# Fitting a minibinder to an EthD family reductase

A shallow, greasy surface is a difficult thing to grip. On this EthD family reductase from a Planctomycetota bacterium, the site is a helix rich in alanine and proline, lying beside a strand. A binder must cover its small side chains, accommodate the phenylalanines among them, and avoid burying polar groups without partners.

Target sequence: MFRLTAVYPAADGAKFDWDYYTTKHFDLVREACGPHGLVAAGAVQCVPGPDGSSPPYVAVANIDFESAEKFAAAFPVAAPILMGDIPNFTTIQPIITVGPVHS

Starting binder: EDEFMEILENAPKALQFMKDNGYDRSVYDVFRVFLEIIEEKLRDNEASEEVWELFRELKREFEEDEKELFGDEAEEQ

Modelled complex:
Amino acid sequence: MFRLTAVYPAADGAKFDWDYYTTKHFDLVREACGPHGLVAAGAVQCVPGPDGSSPPYVAVANIDFESAEKFAAAFPVAAPILMGDIPNFTTIQPIITVGPVHS
Amino acid sequence: EDEFMEILENAPKALQFMKDNGYDRSVYDVFRVFLEIIEEKLRDNEASEEVWELFRELKREFEEDEKELFGDEAEEQ
């Protein structure tokens, strides 16, 4: 299994539209990646600490593909679509990483 | 073969999109991983010279963009 992880660092005054993200954006994820061995797509809404402090990240998303080859087939089509949609739900620029999943 | 052609025809558009929108090194590192995966698949599947030419052009464009954006820091880590 091969995973793309997108991490949205917390920033003062930054907005994150969870309704859009969990509906429209993930619809685009499934549409663009689904033909290419998509296994799972989801995100963690990071909660404040016990003292009410902001988490270091507001969101962490994982998009899982059956294999590196499936990820590579999806990437050139999916990347412009999904990255271009980001301004519709947040001003935060994600940090993106990929790799094999060990479990 | 037709899957590789589609991938390599779309990849320059993704690269241009990245350059136009000013994404950071993490996005470019992911593009490099994509190139490495594709190169291995092209080799393993004995791809035609037409496909290899598209790949080499894409890789050249990527390396030029990476150098232009990050300079001598491109090989950091």
């Amino acid at each position: 299994m091969f995973r793309l992880t997108a991490v949205y660092p917390a920033a003062d005054g930054a907005k994150f539209d969870w309704d859009y993200y969990t509906t429209k954006h993930f619809d685009l994820v499934r549409e663009a990646c689904g033909p290419h061995g998509l296994v799972a797509a989801g995100a963690v809404q990071c909660v404040p600490g016990p003292d009410g402090s902001s988490p270091p990240y507001v969101a962490v998303a994982n998009i899982d593909f059956e294999s590196a080859e499936k990820f590579a087939a999806a990437f050139p089509v999916a990347a412009p679509i999904l990255m271009g949609d980001i301004p519709n739900f947040t001003t935060i620029q994600p940090i993106i990483t990929v790799g094999p999943v060990h479990s | 073969e037709d899957e590789f052609m589609e991938i390599l025809e779309n990849a320059p558009k993704a690269l241009q999109f990245m350059k136009d929108n000013g994404y950071d090194r993490s996005v470019y590192d992911v593009f490099r991983v994509f190139l490495e995966i594709i190169e291995e698949k092209l080799r393993d599947n004995e791809a035609s010279e037409e496909v290899w030419e598209l790949f080499r052009e894409l890789k050249r464009e990527f390396e030029e963009d990476e150098k232009e954006l990050f300079g001598d820091e491109a090989e950091e880590q």

The 77-residue binder laid its first two helices across this site. Each mutant was compared with the template, meaning the best design up to that point, and every substitution was in the binder. Nothing was assayed: all structures and effects on binding were predicted by a model.

## N10→T and V30→W

Predicted binding with N10→T and V30→W worsened sharply, and the model could not place the binder reliably. N10, in helix 1, had touched target P76 and V77. V30, in helix 2, had nestled among target F75, I96, T97 and V98, a space probably too tight for tryptophan. The template stayed.

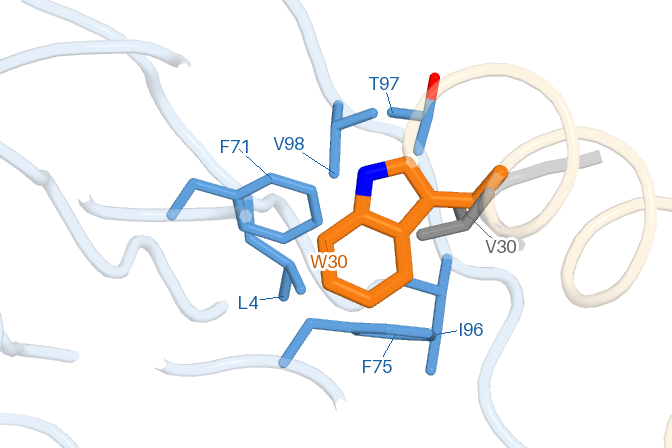
V30→W laid onto the template's pose near target F75 and I96–V98, with the old side chain gray, the new one orange and target residues blue. Only one of the repeated predictions is pictured each time, with dashes for its possible hydrogen bonds; some don't hold up in repeat predictions, and the text doesn't count them.

## I7→V, S26→E and F34→L

Given I7→V, S26→E and F34→L, the model expected diminished binding. V7 still reached target A73, but in helix 2, E26 lost serine's hydrogen bond to the target I96 backbone. Both L34 and the unchanged binder F31 lost touch with target F75. Either the missing bond or the thinner packing could have been costly, and the mutant was dropped.

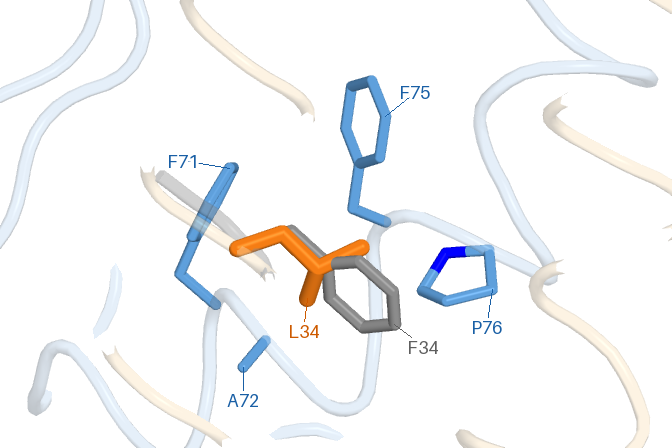
F34→L beside target F71, A72, F75 and P76.

## A11→L and I37→E

Modeling suggested that, upon A11→L and I37→E, the binder lost much of its affinity, and no dependable pose emerged. A11 had only grazed target P76, whereas I37, in helix 2, had sat against target F2, A68, F71 and A72. Burying a carboxylate in that nonpolar hollow was the likelier problem. Neither substitution was kept.

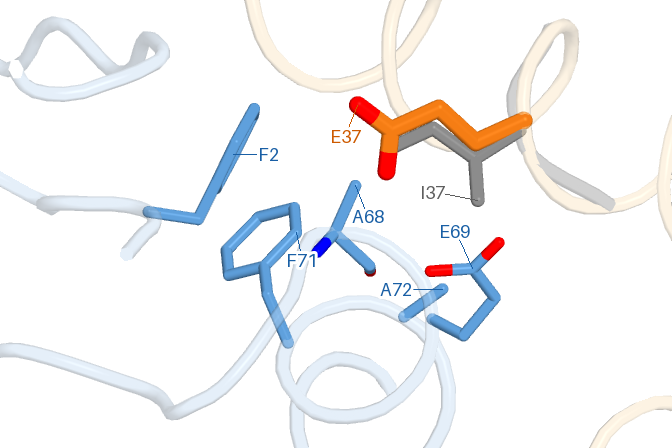
I37→E laid onto the template's pose near target F2, A68, F71 and A72.

## F34→W and K41→N

For this binder, F34→W with K41→N was predicted to hinder binding. W34 retained phenylalanine's partners, added target F71 and hydrogen-bonded to the target A72 backbone. Further along helix 2, the short N41 barely reached target E69, where lysine had rested. That loss, or strain from the larger ring, may have outweighed the new contacts. The template stood.

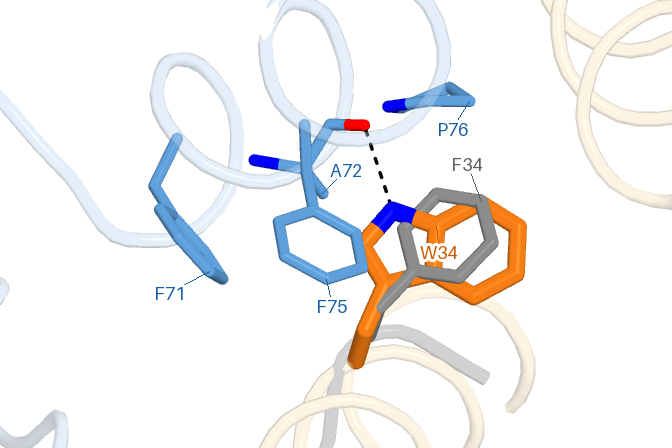
F34→W beside target F71, A72, F75 and P76.

## A14→L, Y23→P and I38→V

The A14→L, Y23→P and I38→V mutant was predicted to engage the target more strongly than the template did. In helix 1, A14 had touched target P76 and P80; leucine also reached F75 and A79, plausibly filling space that alanine left empty. Binder V27 picked up target I96.

Meanwhile, P23 in the loop gave up tyrosine's contacts with target M83 and Q93, and V38 drew back from target A72. Leucine was the most visible gain, though it was not tested alone. This mutant became the template.

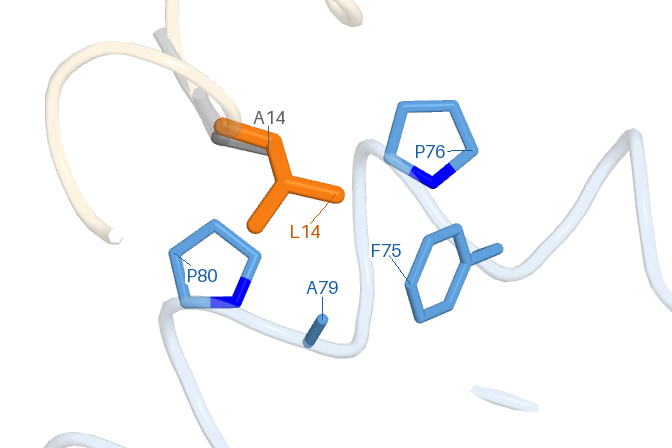
A14→L beside target F75, P76, A79 and P80.

## F17→D, D24→K and F31→Y

Predicted binding with F17→D, D24→K and F31→Y held roughly steady. D17, in helix 1, gave up most of phenylalanine's packing against target P80 and M83. In the loop, K24 hydrogen-bonded to target Q93, which aspartate had only brushed, while Y31 kept a ring against target F75. Gain and loss may have canceled, and the template was retained.

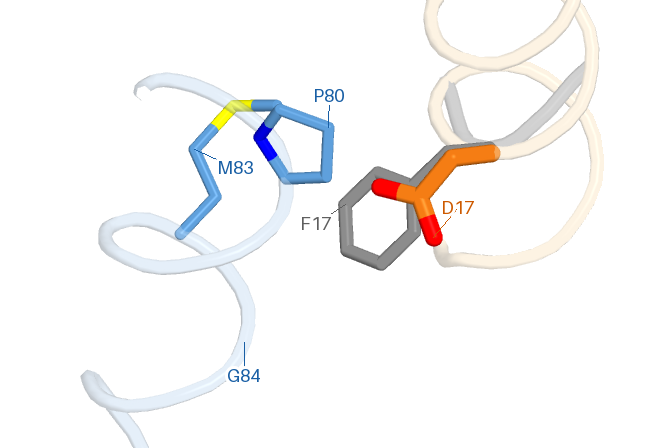
F17→D beside target P80, M83 and G84.

## N10→W and S26→L

Given N10→W and S26→L, the model expected greatly diminished binding. W10 touched target P76 and V77 as asparagine had. L26, however, lost the hydrogen bond to target I96, and binder V27 also slipped off that residue. As with glutamate earlier, a larger side chain seemed a poor replacement for serine's small hydroxyl, although tryptophan's bulk may have contributed. The mutant was discarded.

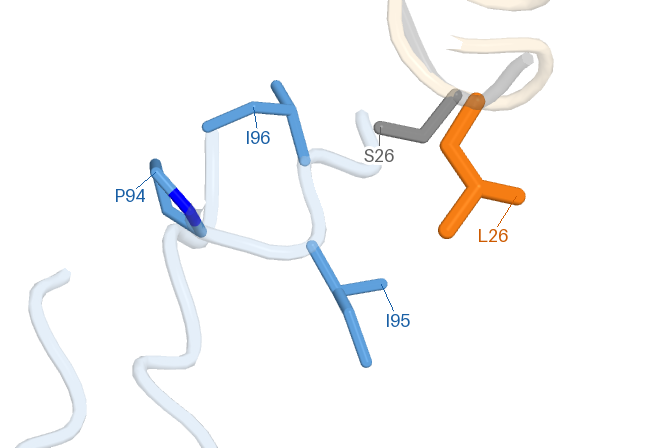
S26→L beside target P94, I95 and I96.

## F17→Y, V30→L and K41→R

Modeling suggested that, upon F17→Y, V30→L and K41→R, the binder lost affinity. Y17 added a hydrogen bond to the target G84 backbone, but R41 lacked the salt bridge that lysine made with target E69 in this template. L30 traded target T97 for F71, and binder S26 and V27 lost their packing on target I96. The longer leucine may have propped helix 2 away from the strand. Nothing was carried forward.

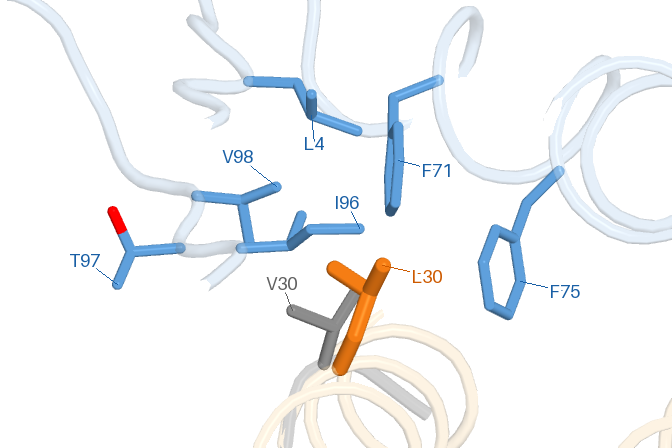
V30→L among target F71, F75 and I96–V98.

## I7→F and F31→M

For this binder, I7→F with F31→M was predicted to hinder binding. In helix 1, F7 lost isoleucine's contact with target A73. M31 still touched target F75, though a flexible chain may have covered it less well than a ring. The template was unchanged.

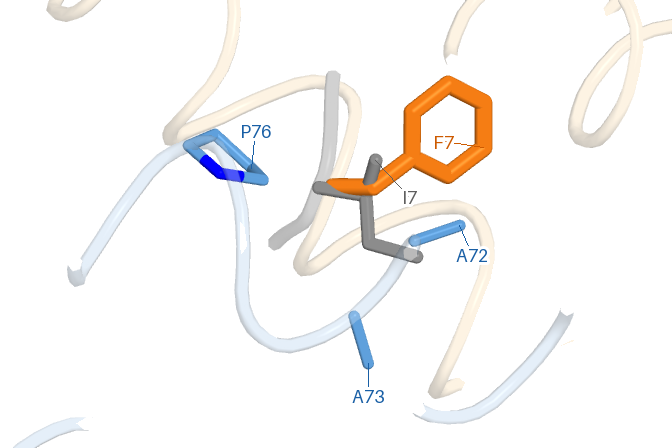
I7→F near target A72, A73 and P76.

## E3→A, L14→I and I37→M

The E3→A, L14→I and I37→M mutant was predicted to engage the target far less strongly than the template did. A3 removed a negative charge near target E69, which should have been welcome. But I14 no longer reached target A79, and M37 lost target A72. Both replacements were hydrophobic, suggesting that shape mattered as well as greasiness. The mutant was dropped.

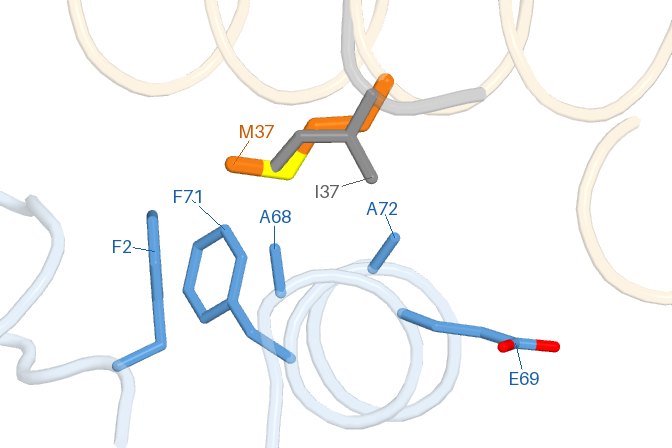
I37→M beside target F2, A68, F71 and A72.

## K41→M and L69→R

Predicted binding with K41→M and L69→R improved. M41 lay against target E69 without lysine's salt bridge, and binder E3 no longer sat close to that like charge. Binder position 69, in helix 3, made no lasting target contact as either residue. Eased repulsion may have helped, but the contacts did not fully explain the gain. Both substitutions entered the template.

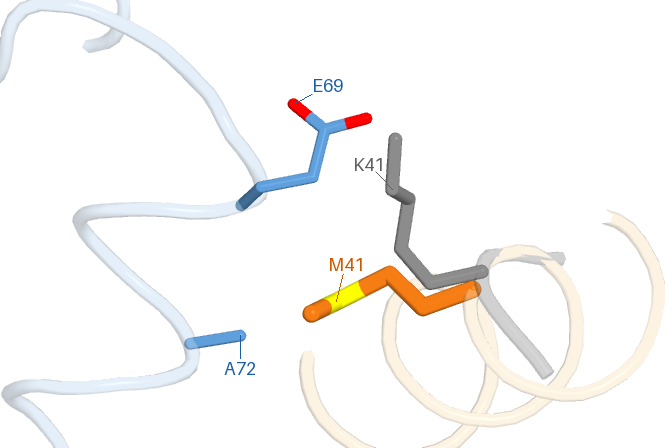
K41→M beside target E69 and A72.

## I7→M and N10→M

Given I7→M and N10→M, the model expected essentially unaltered binding. M7 added target A72 to its contact with A73, and M10 reached target V77 as well as P76. Flexible chains apparently fitted along this edge without adding much, so the template stayed.

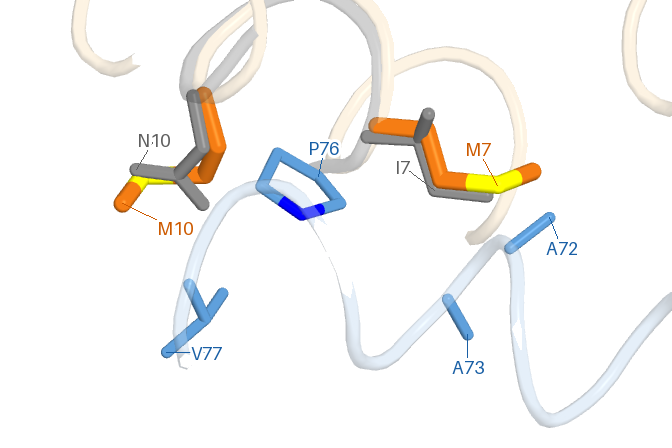
I7→M and N10→M along target A72, A73, P76 and V77.

## L14→Q, F31→A and I37→V

Modeling suggested that, upon L14→Q, F31→A and I37→V, the binder lost a great deal of affinity. Q14 lost target A79 and brought an amide onto a nonpolar patch. A31 offered target F75 only a methyl group, and V37 fell short of target F2 and F71. Neighboring binder residues picked up those last contacts, apparently without making up the difference. The mutant was set aside.

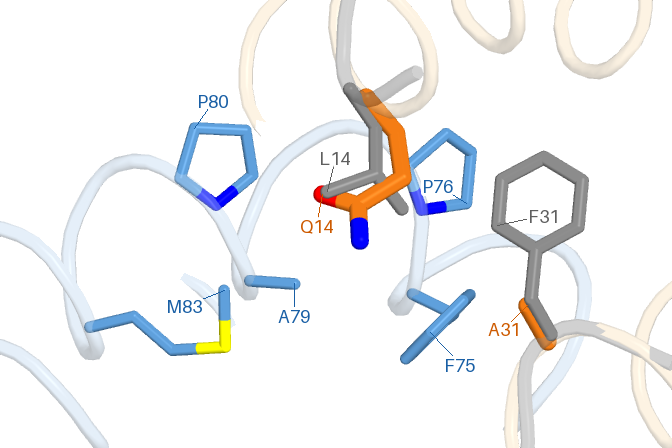
L14→Q and F31→A near target F75, P76, A79 and P80.

## F17→Q, D24→F and V30→R

For this binder, combining F17→Q, D24→F and V30→R was predicted to hinder binding severely, leaving the pose uncertain. F17 had covered target P80, M83 and G84, while D24 had skimmed target Q93–I95. Since an earlier mutant tolerated aspartate at 17, the stronger suspect was arginine, large and charged, in valine's nonpolar seat. The template stood.

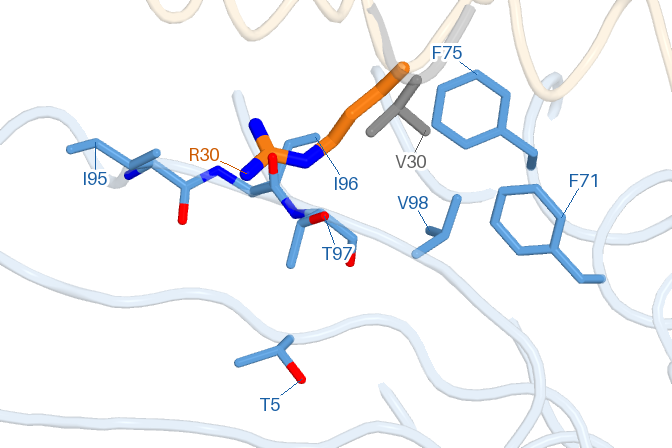
V30→R laid onto the template's pose near target F71, F75 and I95–V98.

## I7→Y, I37→Y and M41→K

The I7→Y, I37→Y and M41→K mutant was predicted to engage the target less strongly than the template did. Y7 added target A72, but Y37 left target F2 and F71 and touched E69, as though the ring could not enter isoleucine's hollow. The restored K41 found no lasting partner, and binder E3 again approached target E69. None was kept.

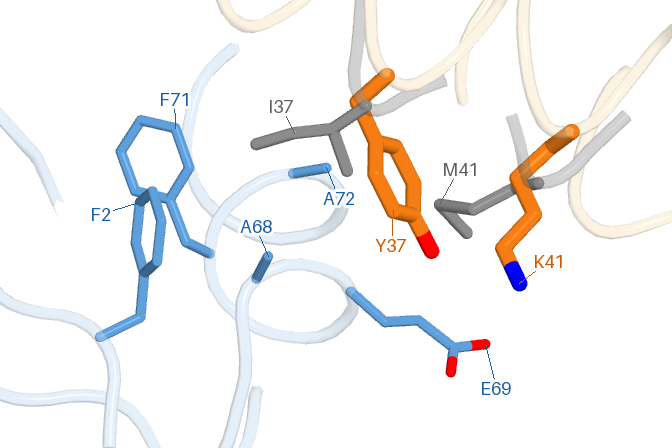
I37→Y and M41→K near target F2, A68, E69, F71 and A72.

## D24→N, N45→E and E76→N

Predicted binding with D24→N, N45→E and E76→N improved. Where D24 had only skimmed the target, N24 hydrogen-bonded to the target P94 backbone. An amide can donate to a carbonyl, which a charged carboxylate cannot. Binder positions 45 and 76 stayed clear of the interface, so this bond was the likeliest explanation, though indirect effects remained possible. All three joined the template.

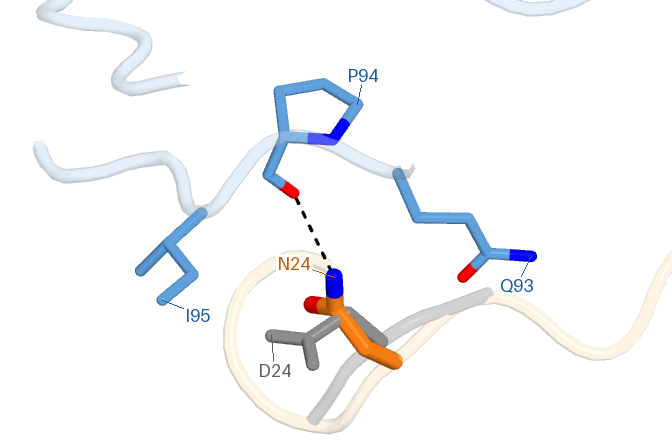
D24→N beside target Q93, P94 and I95.

## A11→G, L14→H and F70→H

Given A11→G, L14→H and F70→H, the model expected greatly diminished binding. The contacts explained little: H14 touched the same target residues as leucine, G11 still grazed target P76, and binder position 70 remained off the interface. Binder N10 did lose target V77. Histidine may have been too polar at 14, or glycine may have loosened helix 1. The mutant was discarded.

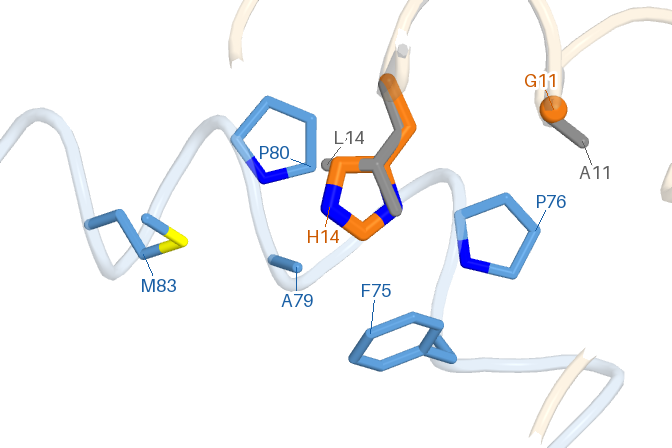
L14→H and A11→G near target F75, P76, A79 and P80.

## N10→A, R25→L and E75→V

Modeling suggested that, upon N10→A, R25→L and E75→V, the binder roughly retained its affinity. A10 kept target P76 but lost V77, a contact that seemed dispensable here. Binder positions 25 and 75 had no steady target partners before or after. The template stayed.

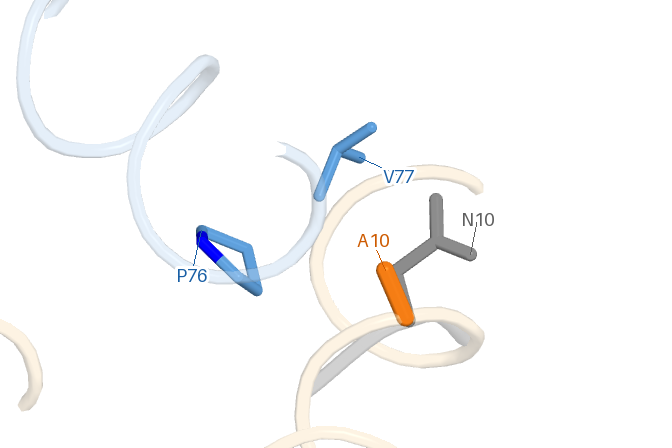
N10→A beside target P76 and V77.

## What this target wants

The best design carried A14→L, Y23→P, D24→N, I38→V, K41→M, N45→E, L69→R and E76→N. It was predicted to bind far better than the starting binder, with a confidently modeled interface.

Final binder: EDEFMEILENAPKLLQFMKDNGPNRSVYDVFRVFLEIVEEMLRDEEASEEVWELFRELKREFEEDEKERFGDEAENQ

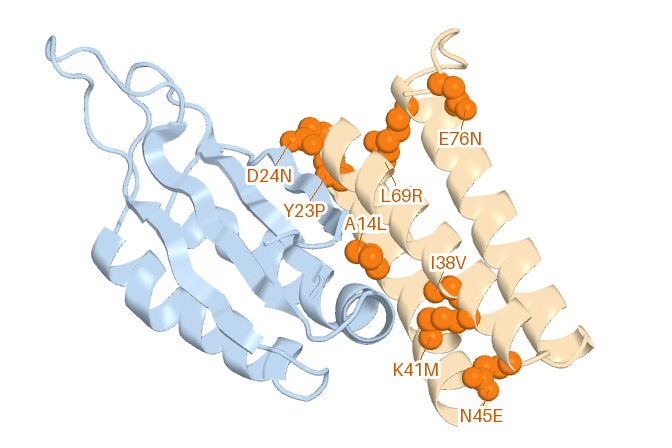
The final complex, with the target pale blue, the binder pale orange and side chains that differ from the start as orange spheres.

Because substitutions always came in groups, preferences at single positions are inferences. The predictions favor a closely fitted nonpolar core: leucine at binder position 14 over target F75, P76, A79 and P80; valine at 30 between target F75 and the strand; and isoleucine at 37 against target F2 and F71. Around target F75, they favor phenylalanine at 34 and an aromatic ring at 31.

At the edges, they favor serine at 26 and asparagine at 24, hydrogen-bonding to the backbone of target I96 and P94, and methionine at 41 beside target E69. Positions 7, 10 and 17 each tolerated some change.

The predictions argue against charge or extra bulk at 30 and 37, polar side chains at 14, and large replacements for S26. Even conservative swaps in the core came with weaker predicted binding, so fit appears to matter more than simply adding hydrophobic surface.